The starting design is a 71-residue minibinder of three helices, which lays its first helix across the Rho-GAP domain of human Arf-GAP with Rho-GAP domain, ANK repeat and PH domain-containing protein 2. All structures and shifts in binding described here are computed, and none has been checked by experiment.

Target sequence: NALQDQQLSKNDVPIIVNSCIAFVTQYGLGCKYIYQKNGDPLHISELLESFKKDARSFKLRAGKHQLEDVTAVLKSFLSDIDDALLTKELYPYWISALDTQDDKERIKKYGAFIRSLPGVNRATLAAIIEHLYRVQKCSEINHMNAHNLALVFSSCLFQTKGQTSEEVNVIEDLINNYVEIF

Starting design: MSEDDFDFDDPYVIAMLSVGRQFLAENPDADDDELNRVFREFAKEHKITSLDQNLDIYIAVMIEIIKREQQ

At one end of helix 1, the binder's Pro11, Tyr12, Ile14 and Ala15 cover a patch formed by target Leu29, Lys137, Cys138 and Ile141. Midway, binder Ser18 hydrogen-bonds to the backbone of target Gly30, in a loop. Farther along, binder Arg21 rests against target Gln26 and Tyr27, and binder Ala25 meets target Ala62. From helix 2, the binder's Phe42 and His46 also close around target Ile141.

## Variant 1: Positions 3, 11 and 45

With E3D/P11E/E45K, predicted binding is far weaker than for the starting design. The binder can no longer be placed reliably, so its new contacts are unknown. Pro11 had fitted against target Lys137 and Cys138, and trading its compact ring for a flexible, charged chain may spoil that fit, although the other changes could contribute.

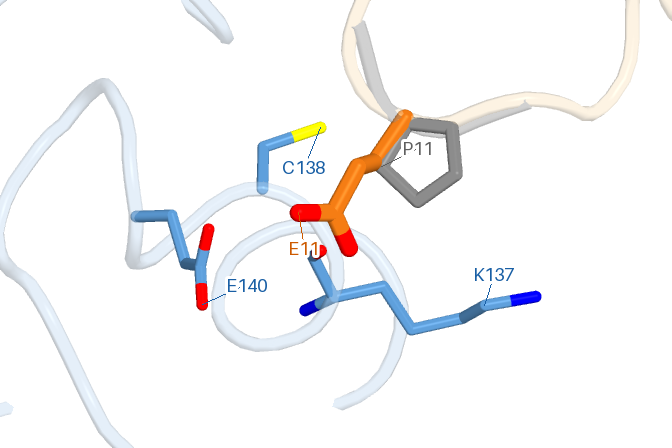
P11E beside target Lys137, Cys138 and Glu140, with the old side chain gray, the new one orange and target residues blue. The close-ups each come from a single predicted structure, whose polar contacts are dashed; the description keeps to bonds found in a majority of the models.

## Variant 2: Positions 40, 48 and 59

R40Q/I48L/I59V leaves predicted binding about the same. In a binder loop, Leu48 leans on target Ile141, which Ile48 only grazed, but the closer contact brings no evident benefit. Positions 40 and 59 stay out of the interface, and the starting design is kept.

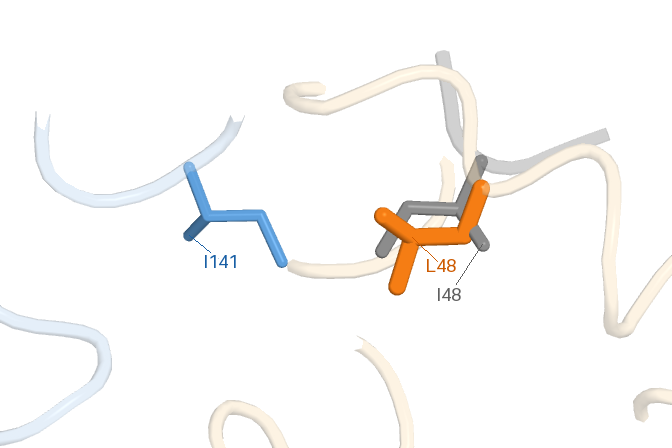
I48L next to target Ile141.

## Variant 3: Positions 12 and 22

Y12H/Q22L is predicted to boost binding greatly. His12 keeps the tyrosine's contact with target Ile141 and adds a hydrogen bond to target Glu140. Leu22 settles against target Tyr27, which the glutamine only brushed. Both make chemical sense, pairing a hydrogen-bond donor with a carboxylate and a nonpolar chain with an aromatic ring, but their shares cannot be separated here. This becomes the working design.

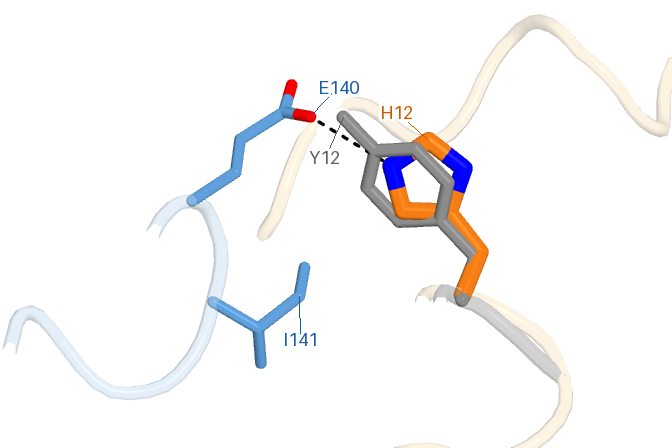
Y12H with target Glu140 and Ile141.

## Variant 4: Positions 12 and 22 again

The predicted effect of H12L/L22Q is strongly negative. Leu12 still reaches target Ile141 but cannot hydrogen-bond to target Glu140, while Gln22 makes only glancing contact with target Tyr27. Binder Ile48 also loses its hold on target Ile141. Giving up both newly gained interactions plausibly explains the decline.

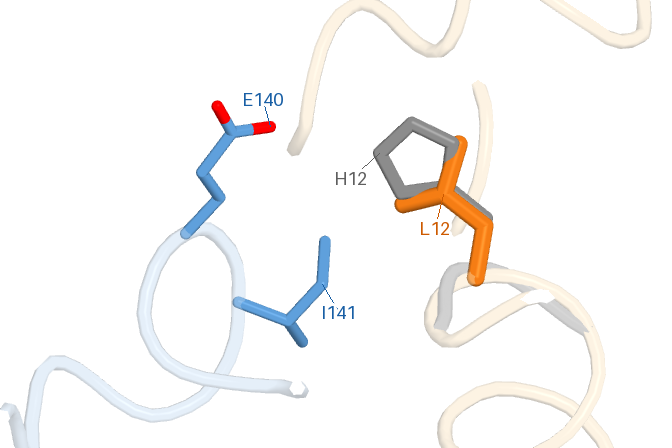
H12L with target Glu140 and Ile141.

## Variant 5: Positions 18, 22, 25 and 61

The S18N/L22Q/A25K/V61M variant is expected to be a much weaker binder. No dependable arrangement of the complex emerges. Previously, Ser18 bonded to the backbone of target Leu29 and Gly30, Leu22 met target Tyr27, and Ala25 met target Ala62. Disturbing this whole stretch of helix 1 may be too much, but no single change can be blamed.

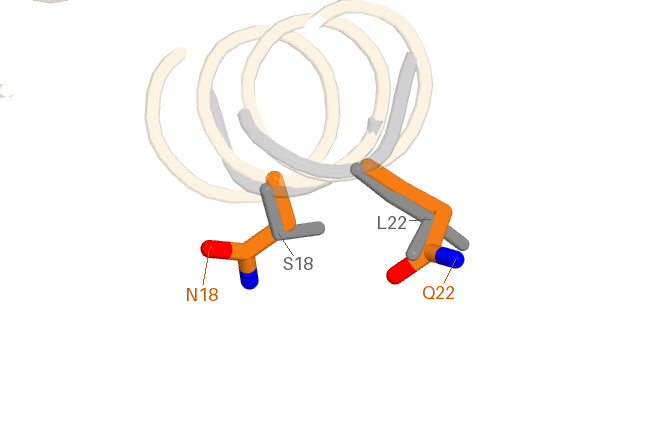
S18N and L22Q, with the old binder laid onto the new pose and no target residue near enough to draw.

## Variant 6: Positions 19, 25 and 43

Predicted binding is slightly stronger with V19A/A25G/A43I. Ala19 gives up the valine's contact with target Gly30, Gly25 only skims target Ala62 and Gly63, and Ile43 lies outside the interface. Meanwhile, binder Ser18 gains contact with target Leu29, so smaller neighbours may let the helix seat a little better on the loop. All three changes enter the working design.

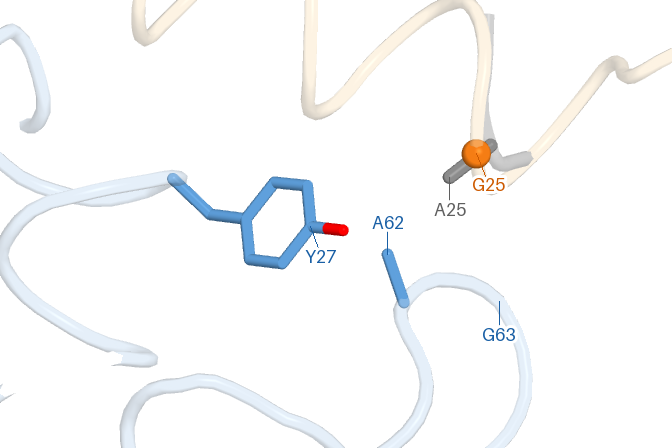
A25G near target Tyr27, Ala62 and Gly63.

## Variant 7: Positions 25 and 46

G25A/H46N has an essentially neutral predicted effect. Ala25 regains contact with target Ala62, and Asn46 hydrogen-bonds to target Lys32 while staying against target Ile141. However, the salt bridge from binder Glu45 to that lysine disappears. Gains and losses may cancel, and the changes are not kept.

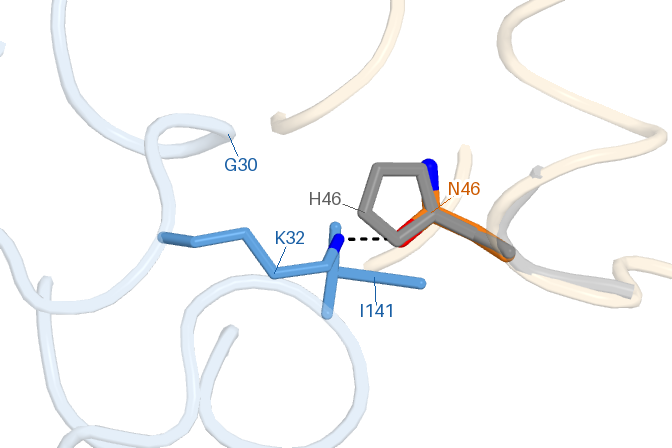
H46N among target Gly30, Lys32 and Ile141.

## Variant 8: Positions 18 and 69

S18N/E69K is predicted to diminish binding. Asn18 hydrogen-bonds to the target backbone at Thr25, Tyr27, Gly28 and Leu29, but lacks the serine's bond to target Gly30. Since position 69 makes no lasting contact, the asparagine is the likelier cause. Its longer side chain may fit the loop less well despite the added hydrogen bonds.

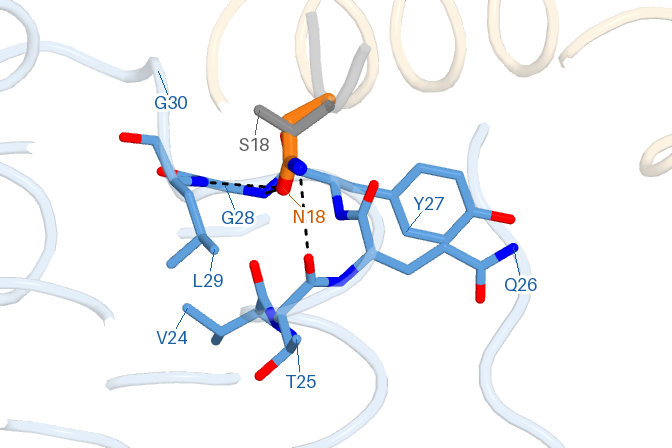
S18N against the target segment from Val24 to Gly30.

## Variant 9: Positions 26, 46 and 54

With E26N/H46S/N54E, predicted binding hardly moves. Asn26 forms a hydrogen bond to the backbone of target Gly63, and binder Phe42 gains contact with target Gly30. The short Ser46 retains target Ile141 but lets go of target Lys32, which also loses its salt bridge to binder Glu45. The trade appears even, and the working design stands.

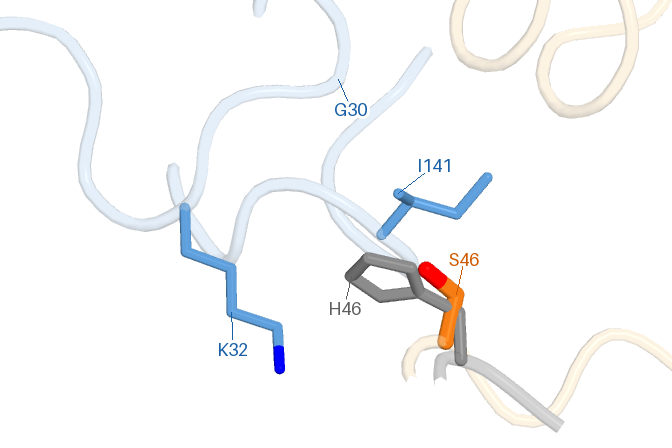
H46S with target Gly30, Lys32 and Ile141.

## Variant 10: Positions 2, 26 and 46

S2T/E26N/H46S is expected to bind about as well as the working design. The same exchange recurs, with contacts gained at target Gly63 and Gly30 and lost at target Lys32. Neither Thr2 here nor Glu54 in the previous variant engages the target, suggesting that these changes in binder loops matter little.

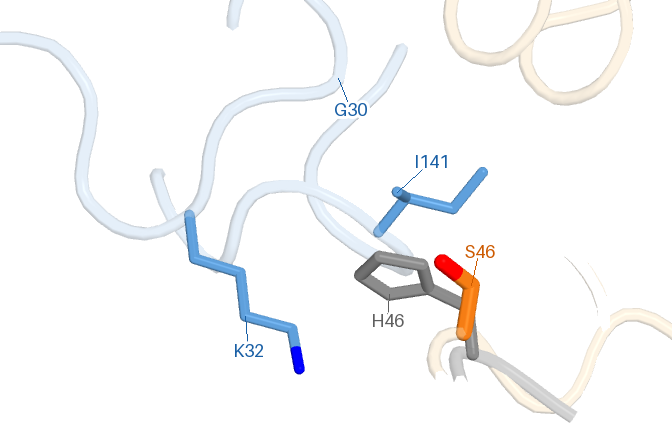
H46S in this variant, beside target Gly30, Lys32 and Ile141.

## Variant 11: Positions 14 and 18

For I14Y/S18M, the predicted effect is large and negative. The binder finds no well-defined position on the target. Ile14 had nestled between target Leu29 and Cys138, with Ser18 bonded to the adjoining target loop. Both replacements are bulkier, and methionine has no hydroxyl, so crowding and lost hydrogen bonds are reasonable suspects.

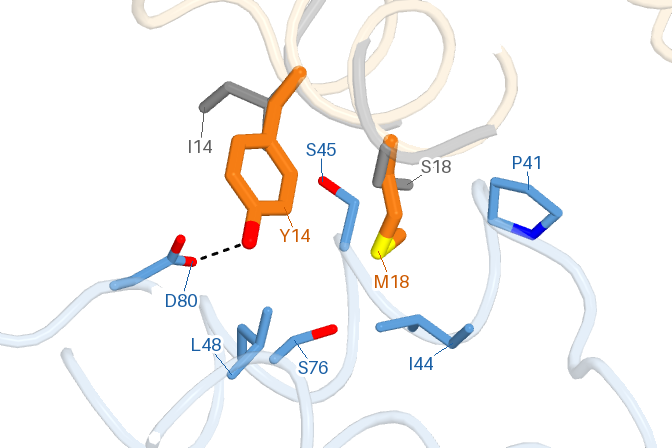
S18M and I14Y, with the old binder laid onto the new pose, near target Pro41, Ile44, Ser45, Leu48, Ser76 and Asp80.

## Variant 12: Positions 25 and 48

Predicted binding is weaker with G25F/I48M. Phe25 spreads over target Phe23, Tyr27, Arg61 and Ala62, while Met48 drops the isoleucine's contact with target Ile141. Binder His12 loses its bond to target Glu140, and binder Ser18 exchanges its bond to target Gly30 for bonds to target Tyr27 and Gly28. The large ring may gain local contact at the price of shifting the helix, though Met48 could also be responsible.

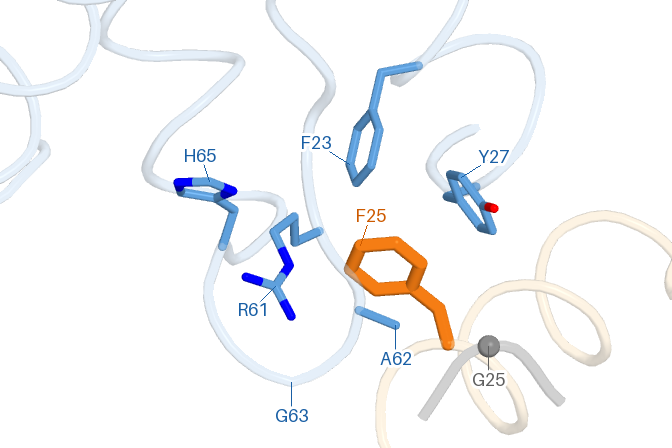
G25F among target Phe23, Tyr27, Arg61, Ala62, Gly63 and His65.

## Variant 13: Positions 12 and 16

H12L/M16L probably weakens predicted binding. Leu12 forfeits the hydrogen bond to target Glu140 and scarcely reaches target Ile141, and position 16 remains clear of the target. New contacts elsewhere, including binder Ala15 with target Cys138 and binder Leu22 with target Leu67, seem not to compensate. With Leu22 retained, this tentatively supports a role for His12 itself.

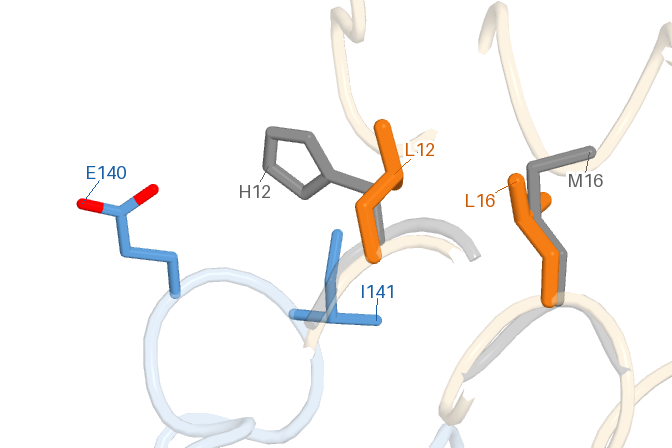
H12L and M16L, shown with target Glu140 and Ile141.

## Variant 14: Positions 22, 25 and 61

L22Q/G25A/V61F is predicted to diminish binding sharply. The contacts do little to explain this: Gln22 still lies against target Tyr27, Ala25 meets target Ala62, and Phe61 is off the interface. Every variant that restores Gln22 fares much worse, which suggests that the tyrosine prefers a nonpolar partner. An effect of Phe61 on the binder's fold remains possible.

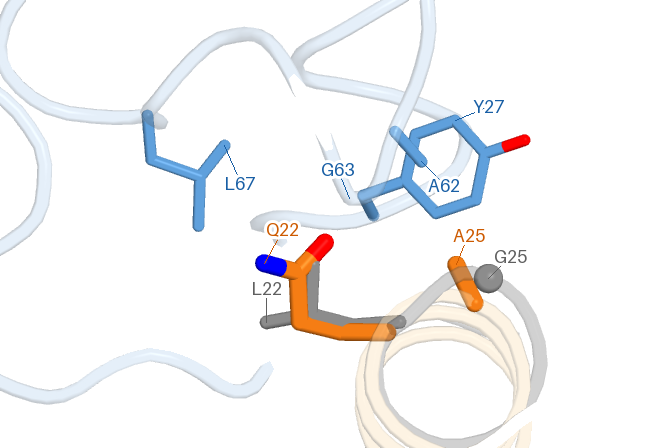
L22Q and G25A near target Tyr27, Ala62, Gly63 and Leu67.

## Variant 15: Positions 9, 46, 57 and 59

Predicted binding is roughly unchanged by D9E/H46S/I57Q/I59V. Glu9 just reaches target Lys137, and binder Phe42 again meets target Gly30. Target Lys32 loses its contacts with binder positions 45 and 46, and binder Ile48 parts from target Ile141. These flanking interactions appear dispensable in this setting, but the variant is not adopted.

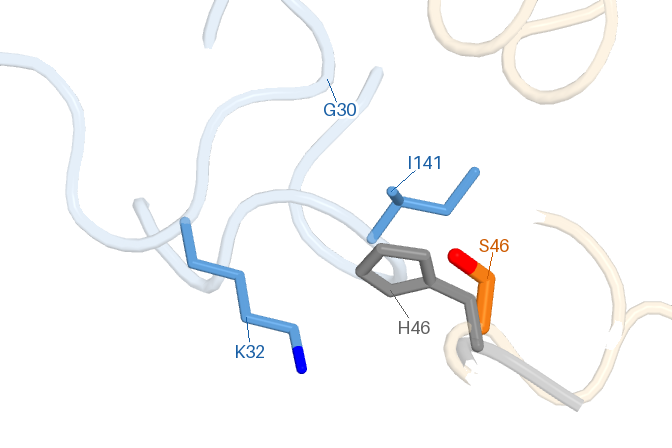
H46S alongside target Gly30, Lys32 and Ile141.

## Variant 16: Positions 18, 26 and 42

S18L/E26T/F42K is expected to give a far weaker binder. Its placement is too uncertain to assign contacts. Leucine cannot replace the hydrogen bonds from Ser18 to the target loop, and Lys42 puts a charge where phenylalanine covered the nonpolar target Ile141. Either could be costly, and the part played by Thr26 is unresolved.

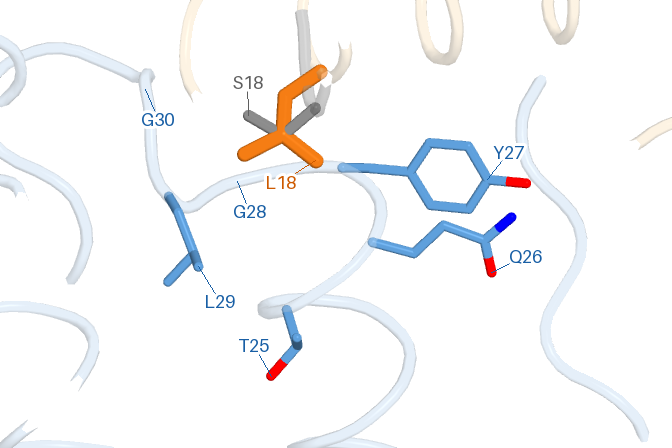
S18L beside the target segment from Thr25 to Gly30.

## Variant 17: Positions 6, 26, 38 and 57

The predicted effect of F6L/E26N/V38A/I57Q is positive. Asn26 bonds to the backbone of target Gly63, which the glutamate only grazed, and binder Phe42 gains target Gly30. Unlike in variants 9 and 10, His46 and the salt bridge to target Lys32 survive, which may let these gains count. Leu6, Ala38 and Gln57 make no lasting target contact but could help indirectly. All four changes pass into the working design.

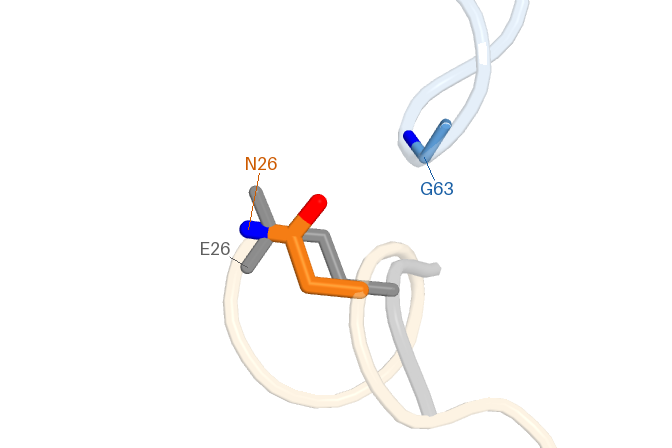
E26N next to target Gly63.

## Variant 18: Positions 15, 18 and 26

With A15Y/S18M/N26Y, predicted binding is much weaker. The complex has no trustworthy geometry. Large side chains replace Ala15, which sat against target Ile141, and Ser18 and Asn26, which both bonded to target backbone. The helix probably cannot approach as closely, though the individual effects are unknown.

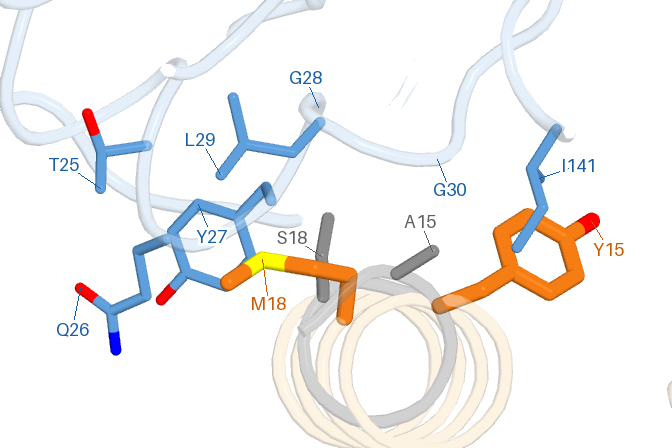
S18M and A15Y with target Thr25 through Gly30 and Ile141.

## The resulting design

The best design overall is variant 17, with far stronger predicted binding than the start. It combines Y12H/Q22L, V19A/A25G/A43I and F6L/E26N/V38A/I57Q.

Final sequence: MSEDDLDFDDPHVIAMLSAGRLFLGNNPDADDDELNRAFREFIKEHKITSLDQNLDQYIAVMIEIIKREQQ

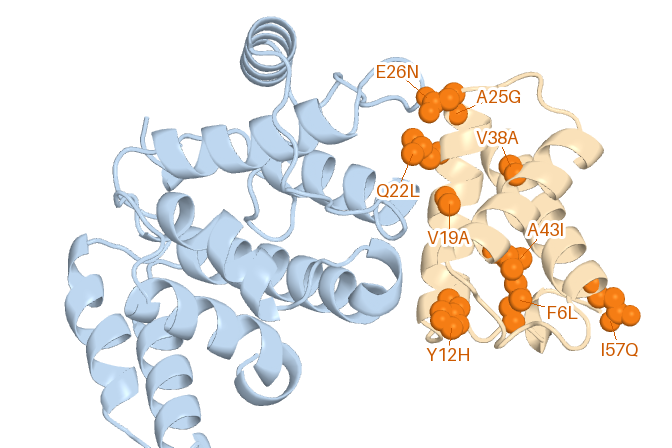
The whole final complex, with the target pale blue, the binder pale orange and side chains that differ from the start as orange spheres.

The predictions favor a binder whose first helix lies close to the target, with a small polar residue at its centre. Ser18 fills that role, bonding to the target backbone from Tyr27 to Gly30. On either side, they favor His12, a hydrogen-bond donor for target Glu140, and Leu22, a nonpolar partner for target Tyr27 and Leu67. This pair arrives together in the largest predicted gain. Asn26 extends the interface to the backbone of target Gly63.

The favored design also keeps compact nonpolar residues, Pro11, Ile14 and Ala15, over the target patch around Leu29, Cys138 and Ile141, and keeps Arg21 against target Gln26 and Tyr27. Binder Phe42, His46 and Ile48 surround target Ile141, and binder Glu45 pairs with target Lys32, though position 46 tolerates asparagine or serine and position 48 tolerates leucine.

Judging from changes made in combination, the predictions argue against anything larger than serine at binder position 18, glutamine at 22 and probably leucine at 12. They also disfavor aromatic bulk at 14, 15, 25 or 26, and charge at 11 or 42. Added contacts appear useful only when the close fit of helix 1 is preserved.